Reading side-chain replacements in a nanobody against a DUF3618 protein

How does a binder grip helices whose alanines and leucines lie among charged and polar side chains? It has to cover small nonpolar patches while leaving their neighbours either water or a bonding partner. This is the problem that a DUF3618 domain-containing protein from Streptomyces poses to a 126-residue nanobody.

All structures and outcomes here are computed predictions, judged at the interface, and none is measured. Numbering runs sequentially along each chain and follows no antibody scheme. Replacements are always in the binder, whose three variable loops are CDR1, CDR2 and CDR3.

Target sequence: MTRKKFKDMQTPEQQHAAQQAHQLREAARSAEAEVQRLTAARRVVREGKAVPDFGPHSDRDRARVDQLQAGARDLRAAADKAERQKPKPKRRWF

Starting design: QVQLQESGGGLVQPGSSLRLSCAASGFPFDDYNMHWVRQAPGKGPEWVSIIYGKSDFKNYATSVKGRFSISRDNPSKTLYLQMNSLRPEDSAVYYCARKDASGSSSSDNDWGRAYRGQGTQVTVSS

Predicted structure:
């Protein structure tokens, strides 16, 4: 018989950490979606045939993609850390 | 050397607005994504918003979407947070934060390793 234990229920501190992690991952997914928009293939004609031309399509968009990817990585790392740690005051912050 | 200085906090009633500012110096401001993070007494830091350095792109914690607006002015090296419809649960010390340079960031950073200023107190009393 498989039994669900009460200790598997989240505490208020774990629920807060999960909410923080969720919000951070949602922000990261939004940045990753913008990367996909900036790097989406465009159809171009070469030698009479339609072929894909993948982005980014300018130096400005390339710089934006780099920053979005770095921001998404940082947000996902912060989310992972929030879930692995017990919520407690961080004295160095404050 | 990297410096960040927050200002614009205060004691206000629920429903009020405040605009926070963050003066940055000592680094090429527009190369860095910037964050707002807040901490209420006895709680861990809570991420509020991000704005990207070379993009109009922004995002917010669910609890503040529709009420808060992040912006930046790269020529003056200033970050802003416009806070509308303030609630008692928004009471906290607010920090602007910069993480490591884009494209080279290690994945294990947390807010404790971010650069931040002294913070500015926002108190919304019922």
């Amino acid at each position: 018989m498989t039994r669900k234990k009460f200790k598997d229920m989240q505490t208020p501190e774990q629920q807060h950490a999960a909410q923080q992690a969720h919000q951070l991952r949602e922000a990261a997914r939004s940045a990753e979606a913008e990367v996909q928009r900036l790097t989406a293939a465009r159809r171009v004609v070469r030698e009479g045939k339609a072929v894909p031309d993948f982005g980014p399509h300018s130096d400005r968009d390339r710089a934006r993609v780099d920053q979005l990817q770095a921001g998404a990585r940082d947000l996902r790392a912060a989310a992972d850390k929030a879930e692995r740690q017990k919520p407690k005051p961080k004295r160095r912050w404050f | 050397q990297v410096q960040l200085q927050e200002s614009g906090g205060g004691l206000v009633q629920p429903g009020s607005s405040l605009r926070l500012s963050c003066a940055a110096s000592g680094f090429p401001f527009d190369d860095y994504n910037m964050h707002w993070v807040r901490q209420a007494p006895g709680k861990g830091p809570e991420w509020v918003s991000i704005i990207y350095g070379k993009s109009d792109f922004k995002n917010y914690a669910t609890s503040v979407k529709g009420r808060f607006s992040i912006s930046r002015d790269n020529p003056s090296k200033t970050l802003y947070l416009q806070m509308n419809s303030l609630r008692p649960e928004d009471s906290a010390v607010y920090y602007c934060a910069r993480k490591d340079a884009s494209g080279s960031s290690s994945s294990d950073n947390d807010w404790g390793r971010a650069y931040r200023g002294q913070g500015t107190q926002v108190t919304v009393s019922s």

Each variant is built on and compared with the working design, the best one so far.

Variant 1. Is binding to the target preserved with K54L in CDR2 and S104D in CDR3?

Prediction: Preserved and greatly improved. Like the lysine, L54 rests against target Q67 and makes a backbone hydrogen bond to it, though a bond to target R64 is lost. Position 104 has no steady contact before or after. The contacts do not explain the gain, and neither replacement can be credited alone. Both enter the working design.

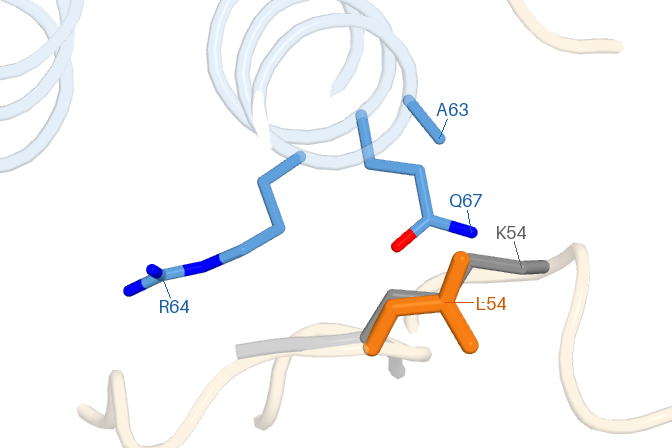
K54L beside target A63, R64 and Q67, with the old side chain gray, the new one orange and target residues blue. Each close-up shows one of several predicted models, with close polar atoms joined by dashes; the text goes by what most predictions agree on, which may be fewer bonds.

Variant 2. Does K99F in CDR3 render the binder less effective?

Prediction: No, more effective. K99 lies against target D74, while F99 also reaches target A78. The binder shifts, bringing its H35 onto target L75 and giving its G44 and P45 backbone hydrogen bonds to target H16. The ring probably covers this partly nonpolar helix face better than lysine does. K99F is kept.

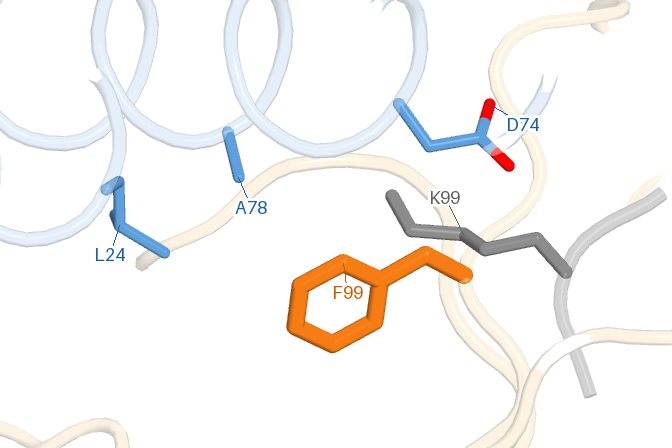
K99F with target L24, D74 and A78.

Variant 3. Is binding impaired by S55H in CDR2?

Prediction: Yes, severely. S55 sits against target R64, and with histidine there the binder cannot be placed reliably. A ring may be too bulky for the space that serine occupies. S55 stays.

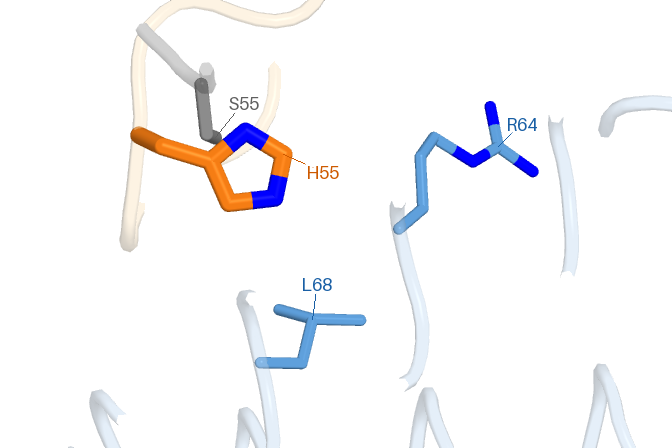
S55H with target R64 and L68.

Variant 4. What do Y52F and L54Y, both in CDR2, do to the strength of the complex?

Prediction: They weaken it greatly. F52 retains the tyrosine's contacts with target A31, Q67 and L68 and adds G71. Y54 still holds target Q67 but lacks the backbone bond to R64 that L54 shows in the current working design, and the binder shifts. Either the missing hydroxyl at 52 or the extra bulk at 54 could be responsible. Neither replacement is kept.

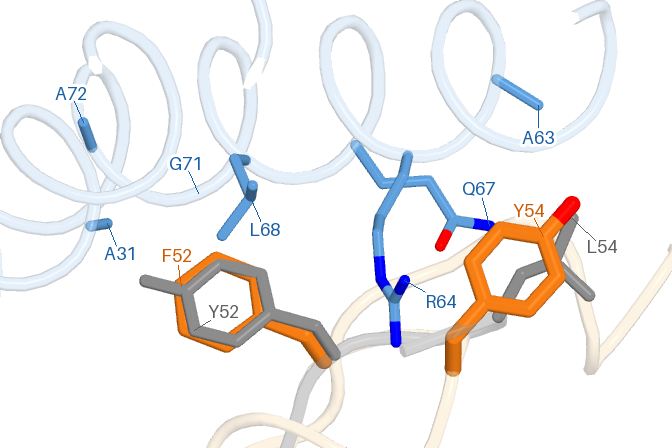
Y52F and L54Y with target A31, R64, Q67, L68 and G71.

Variant 5. A basic question: what does W111L in CDR3 do to affinity?

Prediction: It leaves it about the same. W111 touches target Q20 and A82, whereas leucine only grazes target A77. The large ring seems to contribute less than its contacts suggest. The working design retains W111.

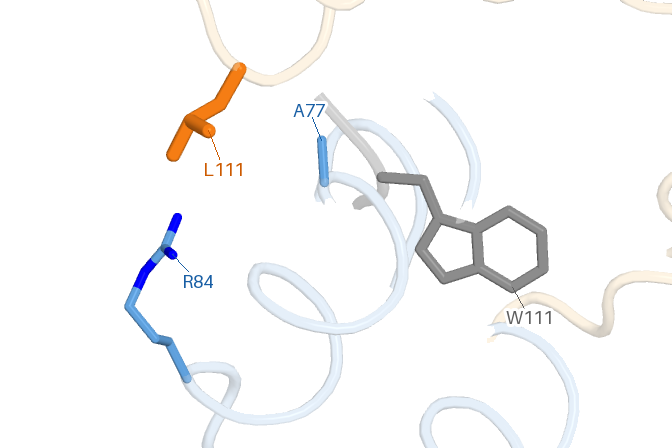
W111L with target A77 and R84, the old binder laid onto the new pose.

Variant 6. With I50F in CDR2 and D100R in CDR3, is this a stronger binder than the working design, or a weaker one?

Prediction: A far weaker one. Beforehand, I50 meets target L75 and D100 just brushes target D74. Afterwards, no dependable binding arrangement emerges. Phenylalanine may crowd the leucine, although this pair alone cannot separate the two effects. Both are dropped.

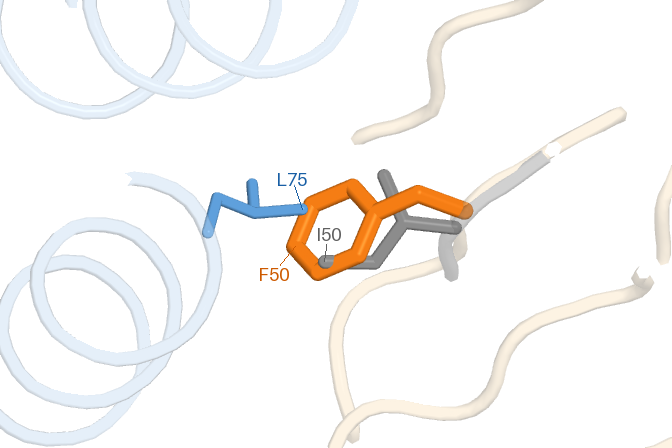
I50F with target L75.

Variant 7. Is binding preserved with L54W and F57T in CDR2?

Prediction: No, it is sharply reduced. L54 contacts target R64 and Q67, and F57 spans target S30, A31, E34 and L68. The variant's position is too uncertain to assign new contacts. Threonine may cover too little of that patch, or tryptophan may not fit. The working design stands.

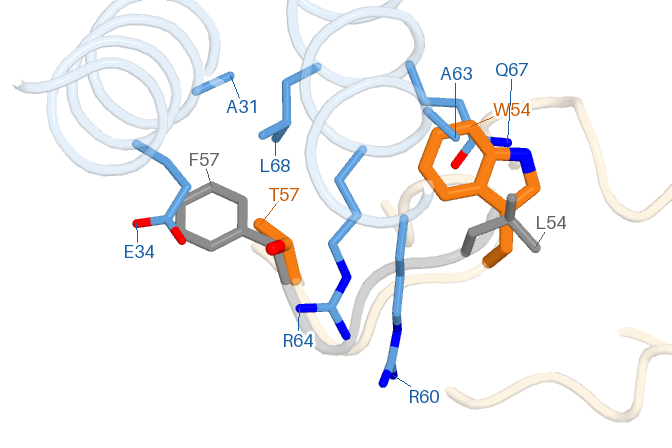
L54W and F57T laid onto the earlier design's pose, with target A31, E34, R64, Q67 and L68.

Variant 8. Do D31N in CDR1 and R113F in CDR3 make the binder less effective?

Prediction: No, more effective. Position 31 only skims target Q67 either way. R113 has no steady partner, but F113 settles against W93 and F94 at the target's tail, and binder Y95 and R116 also gain contact with F94. An aromatic cluster that shields these rings from water is a plausible cause, though R113F is not tested alone. Both replacements are carried forward.

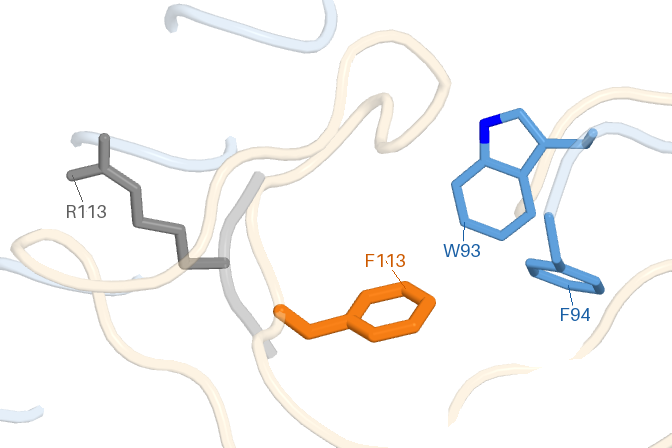
R113F with target W93 and F94.

Variant 9. Is binding impaired by L54I and D56G in CDR2?

Prediction: No, it is preserved. I54 keeps the backbone bond to target Q67 and leans on that residue instead of A63 and R64. Glycine gives up the salt bridges from D56 to target R60 and R64, while binder S55 gains contact with R64. The bridges may be worth little, or their loss may be offset. Neither replacement is adopted.

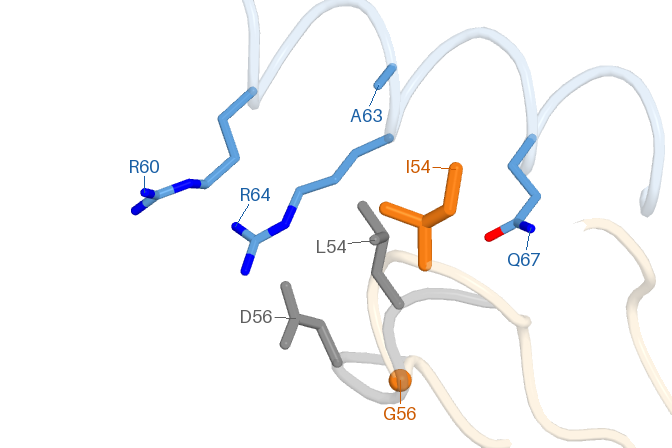
L54I and D56G with target R60, A63, R64 and Q67.

Variant 10. What do D100S and W111L in CDR3 do to the strength of the complex?

Prediction: Nothing notable. Serine removes a negative charge close to target D74. W111, which now touches target Q20, L24, A78 and A82, gives way to a leucine that reaches only A82. Neither the charge repulsion nor the ring's broad contact appears decisive. The working design is unchanged.

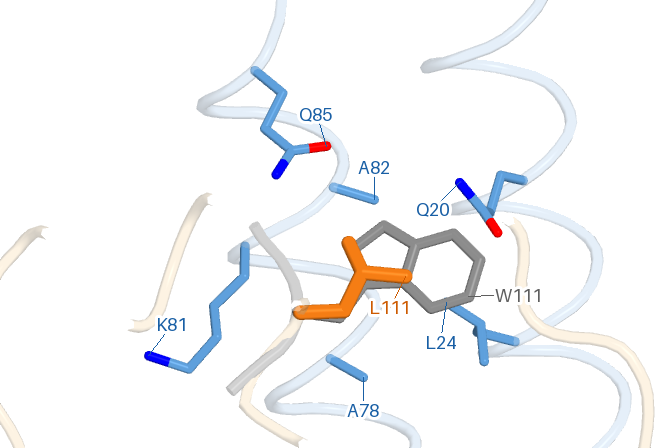
W111L with target Q20, L24, A78 and A82.

Variant 11. What do Y52R in CDR2 and G112H in CDR3 do to affinity?

Prediction: They reduce it greatly. Y52 lies across target Q67, L68 and G71, and G112 lightly touches target K81. The variant yields no trustworthy placement. Arginine may be a poor substitute for a flat, uncharged ring against this helix, though histidine could also disturb CDR3. Both are discarded.

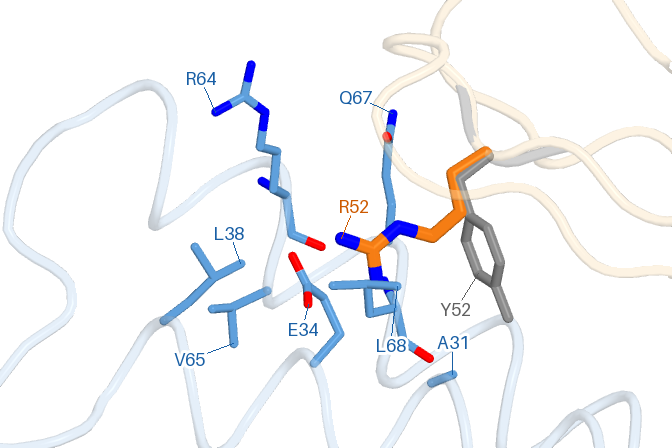
Y52R laid onto the earlier design's pose, with target E34, R64, Q67 and L68.

Variant 12. Which better describes the variant with L54I and F57I in CDR2: a stronger binder or a weaker one?

Prediction: Neither; it binds about equally. I54 retains contact with target A63 and the backbone bond to Q67. I57 keeps target E34 and L68 but loses S30 and A31, suggesting that a smaller hydrophobic side chain can suffice here. L54 and F57 stay.

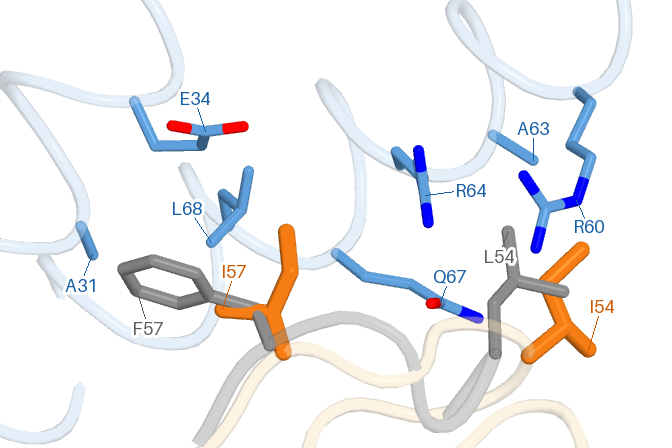
F57I and L54I with target A31, E34, A63, Q67 and L68.

Variant 13. Is binding preserved with L54K in CDR2 and W111L in CDR3?

Prediction: Yes, essentially. K54 lies against target A63 and Q67, and the backbone bond moves from Q67 to R64. L111 keeps only target A82 among the tryptophan's partners and adds Q85. Lysine's return is tolerated here, which cautions against crediting the gain in variant 1 to leucine alone. Neither replacement is kept.

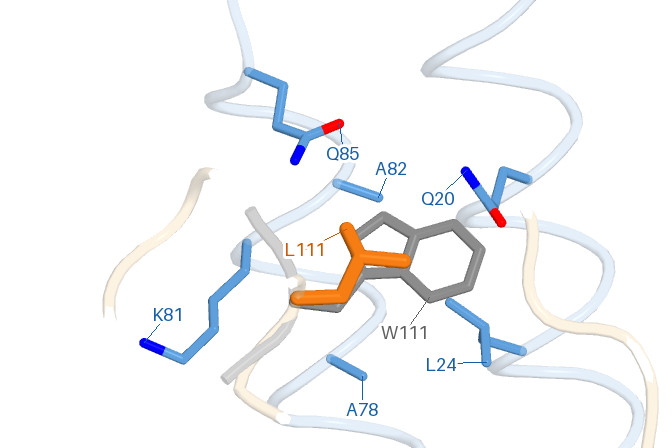
W111L with target Q20, L24, A78, A82 and Q85.

Variant 14. Do D30F in CDR1 and W111Y in CDR3 render the binder less effective?

Prediction: Yes, far less effective. D30 makes a backbone hydrogen bond to target Q67, and W111 covers target Q20, L24, A78 and A82. No reliable complex is found once they are replaced. Because position 111 tolerates leucine, suspicion leans toward D30F, but the tyrosine is not cleared. Both are set aside.

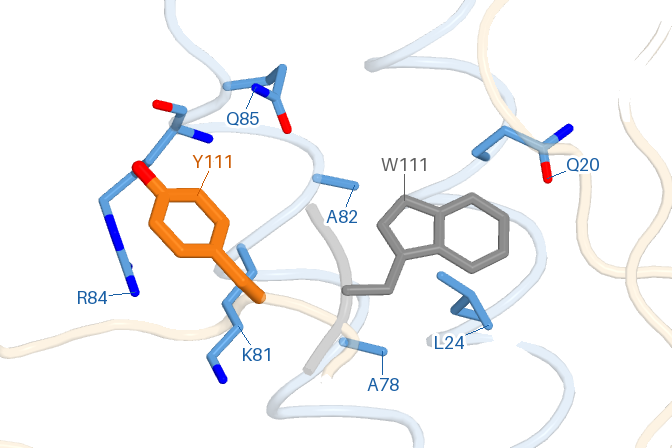
W111Y laid onto the earlier design's pose, with target Q20, L24, A78 and A82.

Variant 15. Is binding impaired by D56T in CDR2 and G112Y in CDR3?

Prediction: Yes, it is impaired. T56 loses the salt bridges to target R60 and R64, and Y112 loses glycine's faint contact with target K81. Binder Y95, D110 and R116 also lose their hold on the target's tail. Since variant 9 sheds the same bridges without net cost, disruption by Y112 seems the likelier cause. Neither replacement is retained.

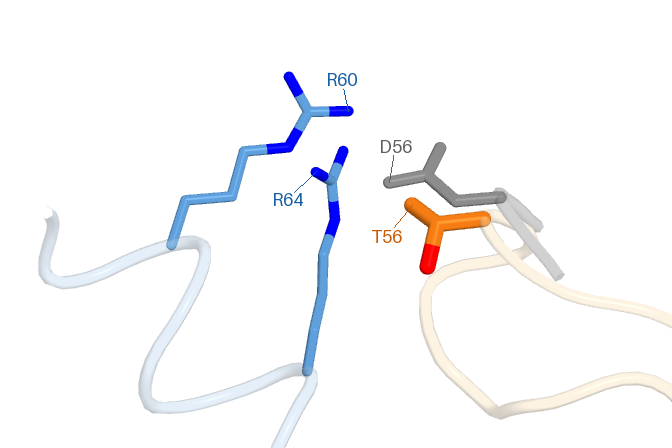
D56T with target R60 and R64.

Variant 16. What do D100N and D110W in CDR3 do to the strength of the complex?

Prediction: Nothing notable. N100 removes the like charge near target D74. D110 touches target Q85 and W93, but W110 finds no steady partner. Binder Y95 and R116 lose target F94 while binder W111 gains target K81 and Q85, so the changes may balance. The working design stands.

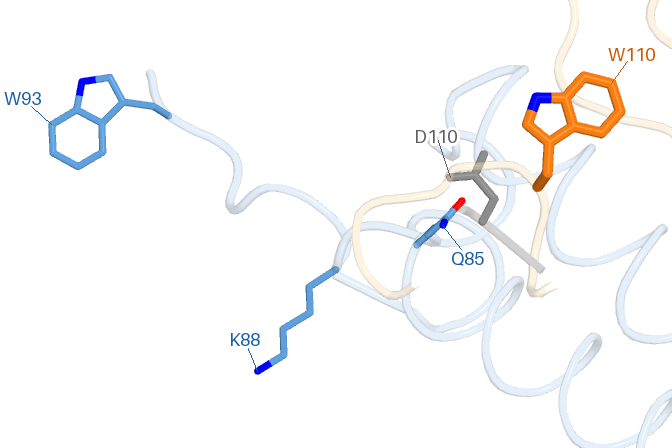
D110W with target Q85, K88 and W93.

Variant 17. What does D100R alone, in CDR3, do to affinity?

Prediction: It leaves it about the same. Arginine removes the like-charge pairing with target D74 but forms no steady salt bridge in its place. This points to I50F as the likely problem in variant 6, although the working design has changed since then. D100R is not adopted.

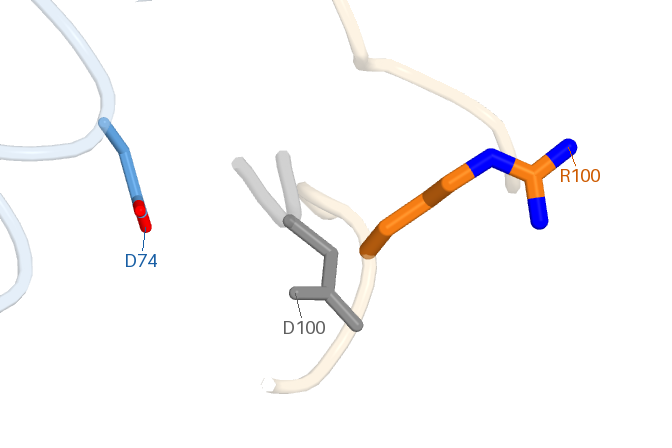
D100R with target D74.

The best design overall is variant 8, which carries D31N, K54L, K99F, S104D and R113F. It is predicted to bind far better than the start, and its interface is modelled with confidence.

Final sequence: QVQLQESGGGLVQPGSSLRLSCAASGFPFDNYNMHWVRQAPGKGPEWVSIIYGLSDFKNYATSVKGRFSISRDNPSKTLYLQMNSLRPEDSAVYYCARFDASGDSSSDNDWGFAYRGQGTQVTVSS

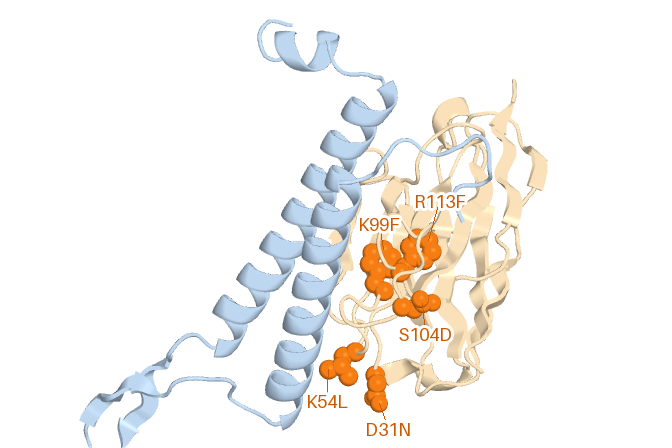
The whole final complex, with the target pale blue, the binder pale orange and side chains that differ from the start as orange spheres.

The predictions favor a binder that lays hydrophobic side chains along this target's helices and tail. Binder I50 meets target L75, Y52 covers target Q67, L68 and G71, and position 57 reaches target E34 and L68 with either phenylalanine or isoleucine. Phenylalanine is favored at binder position 99, against target D74 and A78, and probably at 113, against target W93 and F94. Binder D30, N33, G53 and L54 surround target Q67 with hydrogen bonds involving the backbone, while framework W47 rests on target L24 and A27.

Charge matching at binder positions 56 and 100 appears to matter less. In the combinations tried, position 54 accepts leucine, isoleucine or lysine, and 111 accepts tryptophan or leucine. The predictions argue directly against histidine at 55. With less certainty, because these replacements come in pairs, they also favor keeping tyrosine at 52, avoiding threonine at 57, and keeping bulky rings out of positions 30, 50, 54 and 112.